# Refining a minibinder against a PadR-like regulator from Halorientalis

The target was a PadR-like family transcriptional regulator from Halorientalis, possibly a single domain of the full protein. Its site combined a helical surface, including L40, K43, R44, H56 and Y60, with loops carrying Y38, K79 and R80.

Target sequence: MSKHDTRSADVSATDLTAFQKEALLAITRLENSDEEPYGLGIKRQLQERLGEEVNHGRLYPNLDDLVDLGLLEKEALDKRTNTYTLSEEGKELLRAYRDYVDEMVSTAL

The starting binder, 73 residues long: MSFKIFDTLEEAYDYADENYKIIDVEPLGDEIGEMVAEIAVDSPIGEFNVYKNKEGKYVLVPEEDAKEYLKLV

Modelled complex:
């Protein structure tokens, strides 16, 4: 494999599903609140945001996809407990998304 | 309705892992009368809550049965 892995560097917010973008935002909220971003904590944030039930069969594959894309880092705190934090690439993606949304909303005033 | 009760949290985890496939756990604390963990499992049951009862024991409760359990305590 070449040293130039194009995963997160080539990924933009428009390449993600709405659910995946909401998952990144849920993790952002947990990190900003000094809460550990456990998978089930992310699930609760998503359910509150989306107003619907989020089963683990939808949640965990999507979190793992985001890890594979290089946007999240998965850390095993013990043999059964994992956290998902934003990578630097994930933060960059969210900042670009924020700037895009801000630009679109500001020009539509 | 009867729930499995364990002397330690680790025993509750071991039981859940042996009888279901644990996907993930969220530890929530260790206060008597509170939910102390939530367990995601790879089965139709989906999730378990672990409560610490008044005797200091750990009660493994399917999430779908949480409201019924809480009425009993």
């Amino acid at each position: 494999m070449s040293k130039h892995d194009t995963r997160s560097a080539d990924v933009s917010a428009t390449d993600l599903t709405a659910f995946q973008k909401e998952a990144l935002l849920a993790i952002t909220r947990l990190e900003n609140s000094d809460e550990e971003p456990y998978g089930l904590g992310i699930k609760r944030q998503l359910q509150e945001r989306l107003g619907e039930e989020v089963n683990h069969g939808r949640l965990y594959p999507n979190l793992d996809d985001l890890v594979d894309l290089g946007l999240l880092e998965k850390e095993a705190l013990d043999k059964r407990t994992n956290t998902y934090t934003l990578s630097e690439e994930g933060k960059e993606l969210l900042r670009a998304y924020r700037d895009y949304v801000d630009e679109m909303v500001s020009t539509a005033l | 309705m009867s729930f499995k009760i364990f002397d330690t949290l680790e025993e509750a985890y071991d039981y859940a892992d042996e009888n279901y496939k644990i996907i993930d756990v969220e530890p929530l604390g260790d206060e008597i009368g509170e939910m102390v963990a939530e367990i995601a499992v790879d089965s139709p049951i989906g999730e378990f809550n672990v409560y610490k009862n008044k005797e200091g024991k750990y009660v493994l409760v399917p999430e779908e049965d949480a409201k019924e359990y809480l009425k009993l305590v």

The binder set acidic residues from its first helix against the target's K79 and R80, and laid its strands across the helical surface. All structures and binding effects described here came from computer prediction, not laboratory measurement. Each candidate carried one or more binder mutations and was compared with the baseline, the best design up to that point.

## The binder's strands and their neighbors

Introducing D24S gave a predicted decline in binding. In the binder's first strand, D24 had rested against the target's Y60 and hydrogen-bonded to Y60, N82 and the nearby backbone. The mutant could not be placed reliably, but serine, shorter and uncharged, was probably unable to sustain that network.

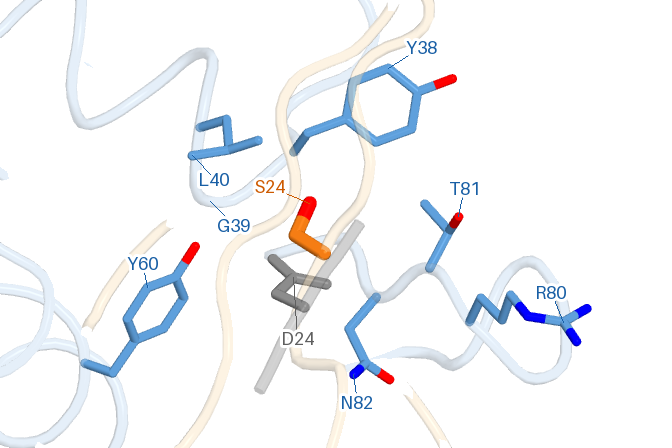
D24S near the target's G39, Y60 and N82, with the old side chain in gray, the new one in orange and target residues in blue. Here and below, any dashes link polar atoms that lie close in one sampled model; the discussion ignores those that don't recur across predictions.

The candidate D17W+I23Q was probably a worse binder, and its position on the target was uncertain. Helix residue D17 had formed a salt bridge with the target's R80, while strand residue I23 had leaned on the target's H56 and Y60. Losing either the charge or the hydrophobic contact could have been responsible.

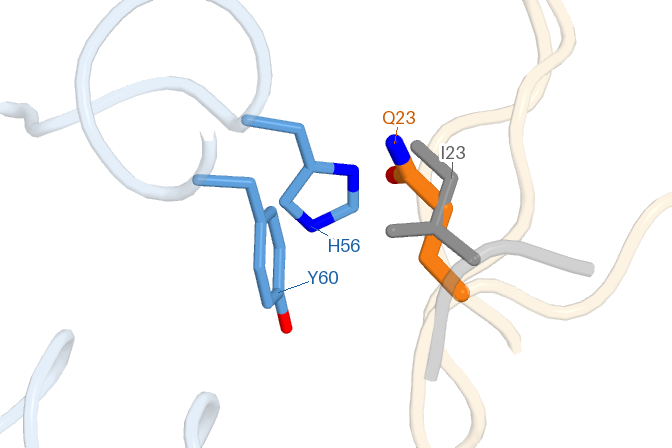
I23Q beside the target's H56 and Y60.

The modeled complex suggested that E38V tightened binding. This position in the second strand gave up a salt bridge with the target's R44 for contact with the target's L40, and the binder's P27 also came against the target's T81. Nonpolar packing apparently offered more here than an ion pair. E38V entered the baseline.

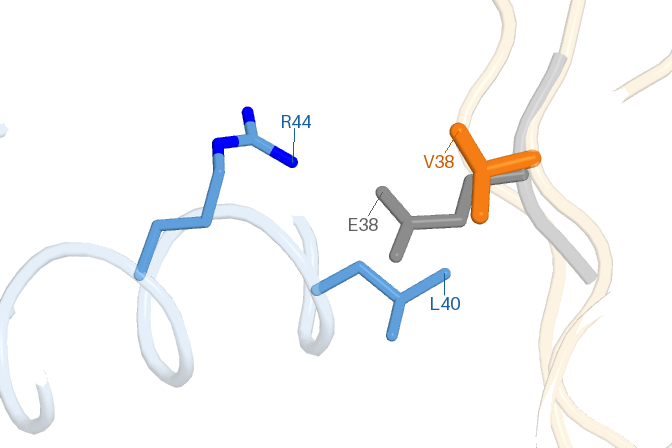
E38V with the target's L40 and R44.

I22T+E26L was predicted to bind more weakly than the baseline, with no dependable arrangement of the complex. Loop residue I22 had lain against the target's R80. Strand residue E26 had touched the target's Y38 and L40 while pairing with R44, a charge interaction that leucine cannot make. The two mutations' effects could not be separated.

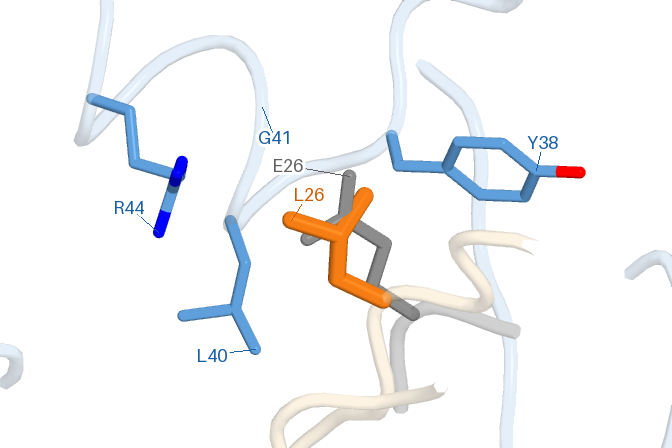
E26L among the target's Y38, L40, G41 and R44.

## Around the target's R80 and R44

For E10Y+G46T, computed binding was weaker than the baseline's. Tyrosine removed the salt bridge between the binder's first helix at position 10 and the target's R80, and found no lasting partner. Loop position 46 only grazed the target's H56 before and after, so the lost charge pair was the more visible explanation, though it was not isolated.

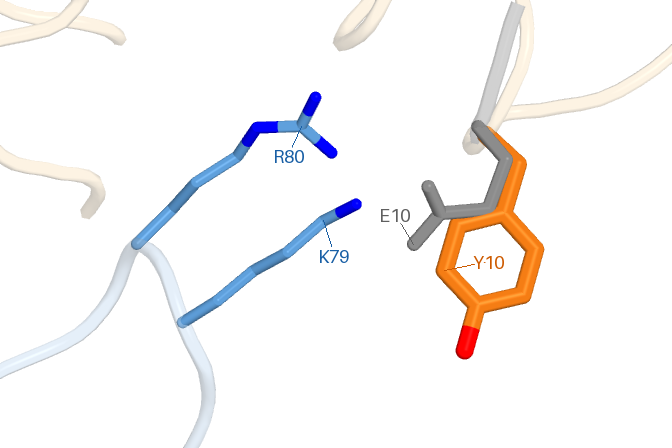
E10Y near the target's K79 and R80.

V25L+L28K was likely beneficial for binding and became the baseline. Like valine, L25 in the first strand lay against the target's R80 and shared a backbone hydrogen bond with it. Loop position 28, previously without a regular partner, now put a positive charge near the target's positive R44. These contacts did not explain the gain.

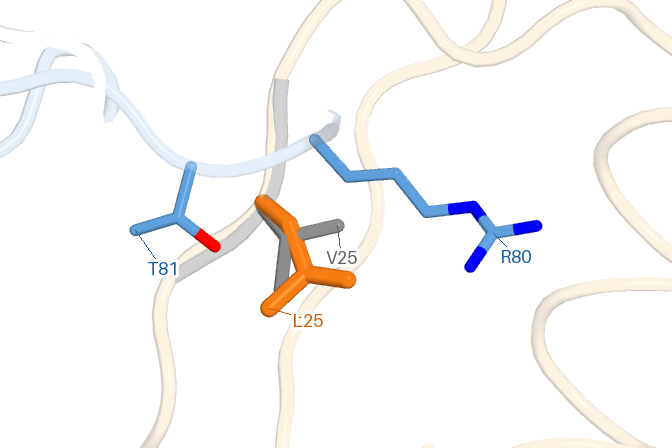
V25L beside the target's R80 and T81.

With E26D came a large predicted drop in binding, and the model no longer settled on a placement. Aspartate keeps glutamate's charge but is one methylene shorter. That length was probably needed to lie along the target's Y38 and L40 and still reach R44.

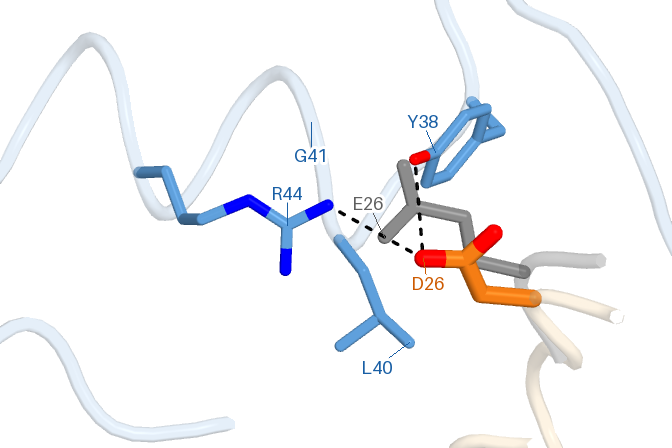
E26D with the target's Y38, L40, G41 and R44.

Y13D+K28V was probably a much worse binder, with no trustworthy bound structure. In the first helix, Y13 had rested on the target's R80, whose flat guanidinium group and long chain suit an aromatic neighbor. K28V removed a potential repulsion with the target's R44, making the lost ring the likelier, though unproven, cause.

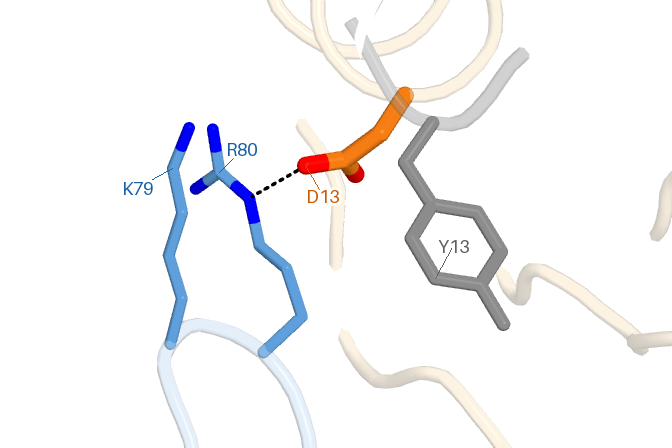
Y13D near the target's K79 and R80.

In the model, D14E+K67E strengthened binding, and both mutations were kept. D14 in the first helix had formed a salt bridge with the target's R80, which E14 merely brushed. Position 67, in the second helix, made no persistent contact either way. A more negative binder might have suited this basic site, but the direct contacts offered no explanation.

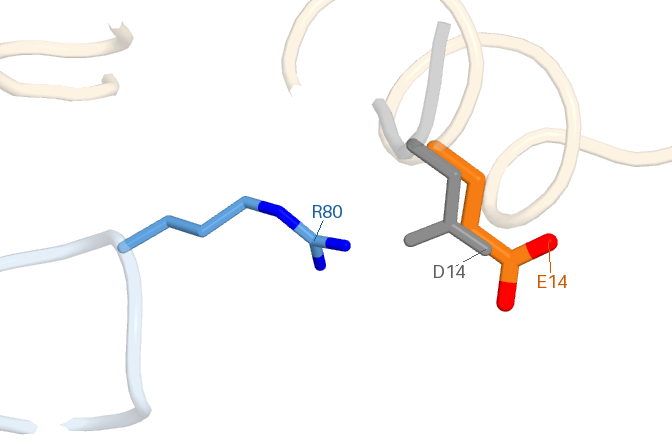
D14E beside the target's R80.

L25T+E47T was expected to bind less strongly than the baseline. T25 kept its contacts with the target's R80 and added hydrogen bonds to that residue's backbone and to T81. In the third strand, however, T47 lost glutamate's salt bridge with the target's K43 and its hydrogen bond to H56, hardly reaching either.

Elsewhere, the binder's E10 gained a salt bridge with the target's K79, while binder D17 lost its bridge to R80 and binder D24 its hydrogen bond to N82. The new polar contacts seemingly did not offset the losses.

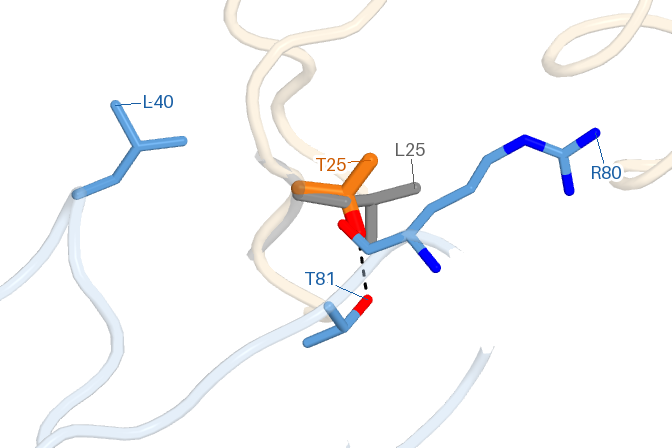
L25T with the target's L40, R80 and T81.

## The target's H56 and the adjoining surface

The predicted binding of V41I+I45V+E64S was stronger than the baseline's, and all three mutations were carried forward. Position 41 in the second strand went from skimming the target's H56 to hydrogen-bonding with it through the binder backbone. Loop position 45, previously unengaged, settled against the target's E53 and N55, while loop position 64 still had no stable partner.

The backbones of the binder's S43 and P44 also bonded to H56, and binder E47 met the target's L40. Binder D24 lost its bonds to the target's N82, and binder A40 its contact with H56. The loop appeared to have seated more closely, though no single mutation could take the credit.

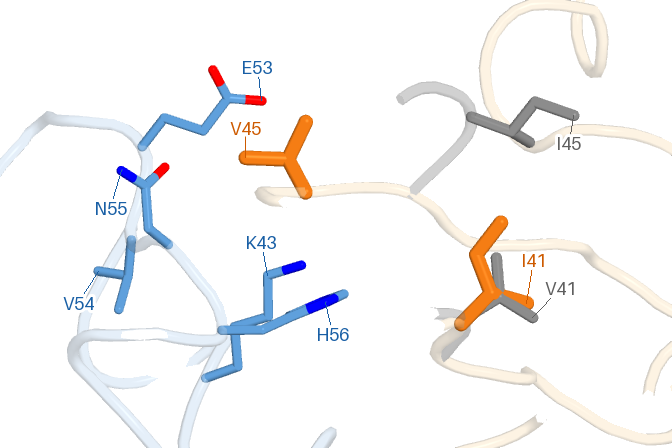
I45V and V41I near the target's E53, N55 and H56, with the old binder laid onto the new pose.

L25R+E26L+P44V was likely very detrimental to binding, and left the complex poorly defined. It put a positive charge where L25 had lain against the target's R80, removed E26's ability to pair with the target's R44, and replaced the loop proline whose backbone bonded to the target's H56. Any of these could have hurt.

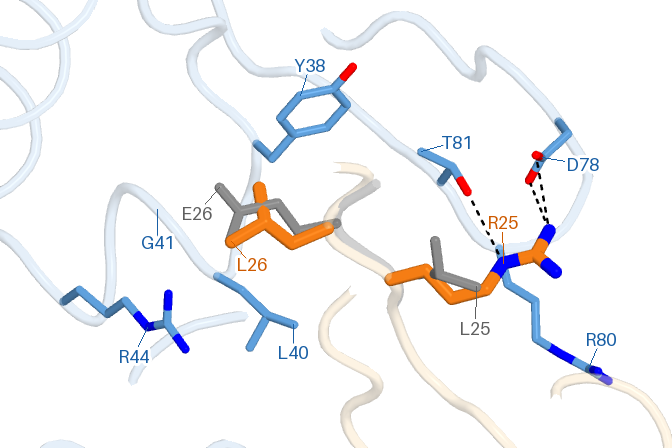
L25R and E26L with the target's Y38, L40, R44 and R80.

Introducing E26D+A40S+E47P produced a steep decline in predicted binding and no credible placement. Strand residues A40 and E47 had both touched the target's L40, and E47 had paired with the target's K43. Since E26D had been very damaging alone, this candidate said little about the other two mutations.

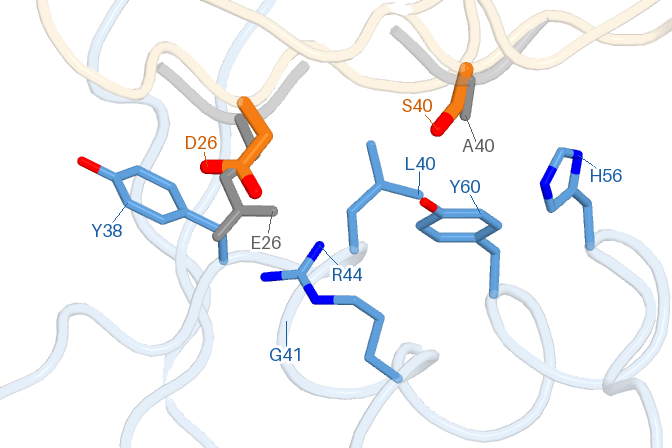
E26D and A40S near the target's Y38, L40, R44 and H56, with the variant laid onto the earlier design's pose.

## The target's Y38, L40 and R80

P27V probably made a far worse binder, one the model could not position with confidence. At the end of the first strand's contact stretch, P27 had sat against the target's Y38. Proline both packs well on aromatic rings and restricts the backbone, and valine apparently could not substitute despite its similar size.

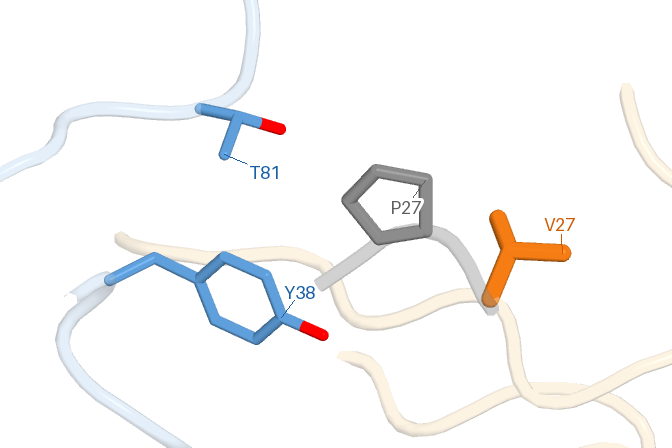
P27V beside the target's Y38 and T81.

Modeling suggested that A12L+I39F tightened binding, so this became the baseline. Position 12 in the first helix had no consistent target contact, and position 39 in the second strand only grazed the target's L40, before and after. Binder E26 gained a hydrogen bond to the target's G41 backbone and binder A40 regained H56, while binder E47 left L40. The larger side chains may have acted indirectly, by adjusting the binder's internal packing.

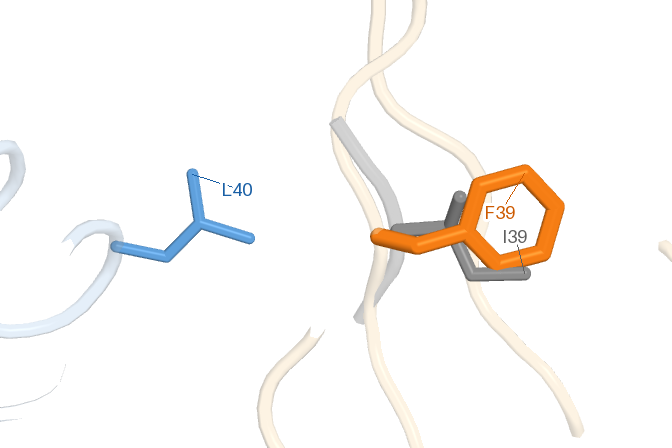
I39F near the target's L40.

P27H was computed to bind far more weakly than the baseline. Histidine scarcely met the target's Y38, against which proline had fitted closely. Offering an aromatic ring of its own was evidently not enough to replace proline's shape.

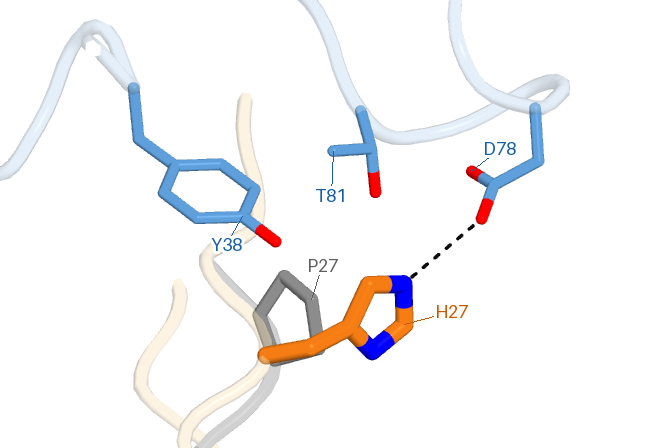
P27H with the target's Y38, D78 and T81.

For Y13D+L25H, predicted binding fell well below the baseline's. D13 exchanged tyrosine's packing against the target's R80 for a salt bridge, and H25 kept leucine's R80 contacts while adding a hydrogen bond to the target's T81.

Binder D17 gained a bridge to the target's K79 and binder E47 returned to L40, but the binder's E10–R80, E26–G41 and A40–H56 links to the target disappeared. Both candidates containing Y13D fared badly, suggesting that charge could not replace the ring, although the mutation was never tried alone.

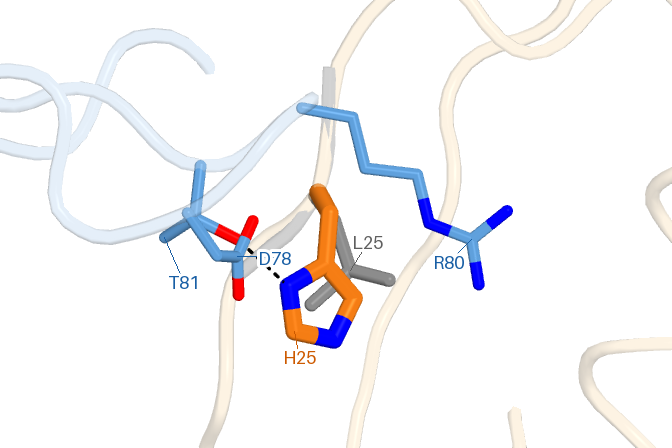
L25H beside the target's D78, R80 and T81.

P27G was likely highly detrimental, with no reliable bound geometry. Glycine offers no side chain to the target's Y38 and frees the backbone. Together with the valine and histidine results, this pointed to a specific need for proline's compact, rigid ring.

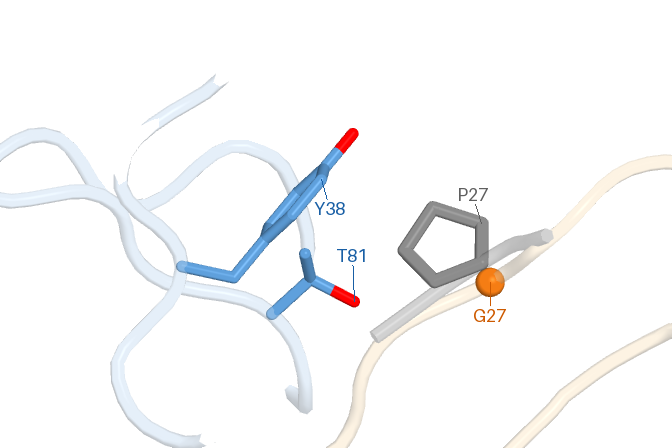
P27G near the target's Y38 and T81, with the variant laid onto the earlier design's pose.

Introducing I22E brought a sharp predicted loss of binding and left the binder's placement unresolved. Glutamate might have paired with the target's R80, but isoleucine's nonpolar contact with that residue seemed to matter more. The earlier candidate containing I22T was consistent with this reading.

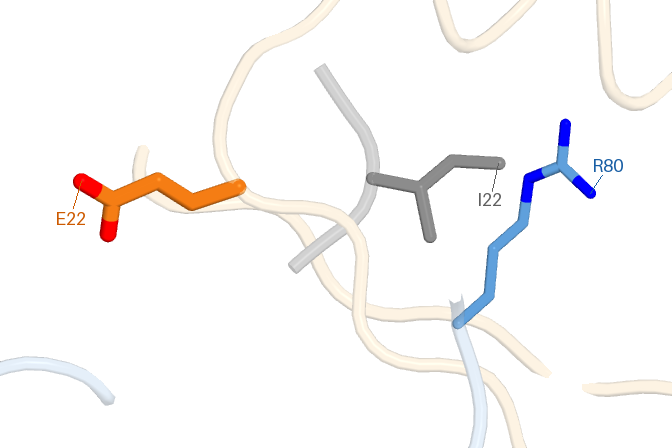
I22E beside the target's R80, with the variant laid onto the earlier design's pose.

## The interface as a whole

The best design was the A12L+I39F candidate, which also carried D14E, V25L, L28K, E38V, V41I, I45V, E64S and K67E. It was predicted to bind far better than the starting design, with a confidently modeled interface.

Final sequence: MSFKIFDTLEELYEYADENYKIIDLEPKGDEIGEMVAVFAIDSPVGEFNVYKNKEGKYVLVPESDAEEYLKLV

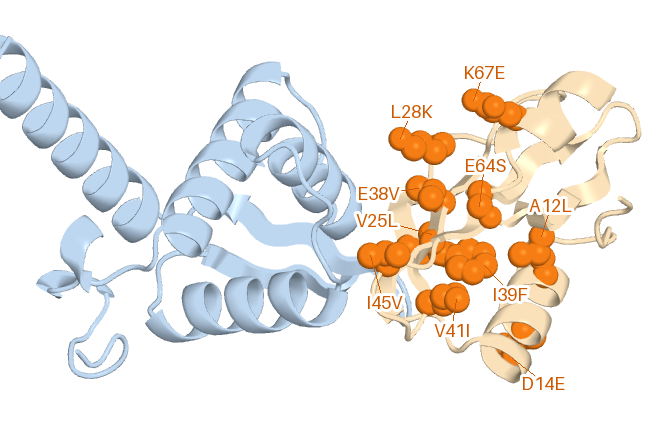
The whole final complex, with the target in pale blue, the binder in pale orange and side chains that differ from the start as orange spheres.

The predictions favored surrounding the target's R80 with both packing and charge: binder Y13, I22 and L25 against it, and acidic E10 and D17 alongside, with E14 reaching the target's K79. In the binder's first strand, they favored aspartate at 24 for the target's Y60, full-length glutamate at 26 for Y38, L40 and R44, and proline at 27 for Y38.

The target's L40 suited small nonpolar partners at binder positions 38 and 40. The best model engaged the target's H56 through binder I23 and backbone bonds from positions 41, 43 and 44, with binder V45 against the target's E53 and N55, and binder E47 paired with K43.

The predictions argued against shortening binder D24 or E26, replacing P27, or trading the packing residues around the target's R80 for polar ones. Even at this positively charged site, an extra salt bridge or hydrogen bond did not guarantee stronger predicted binding.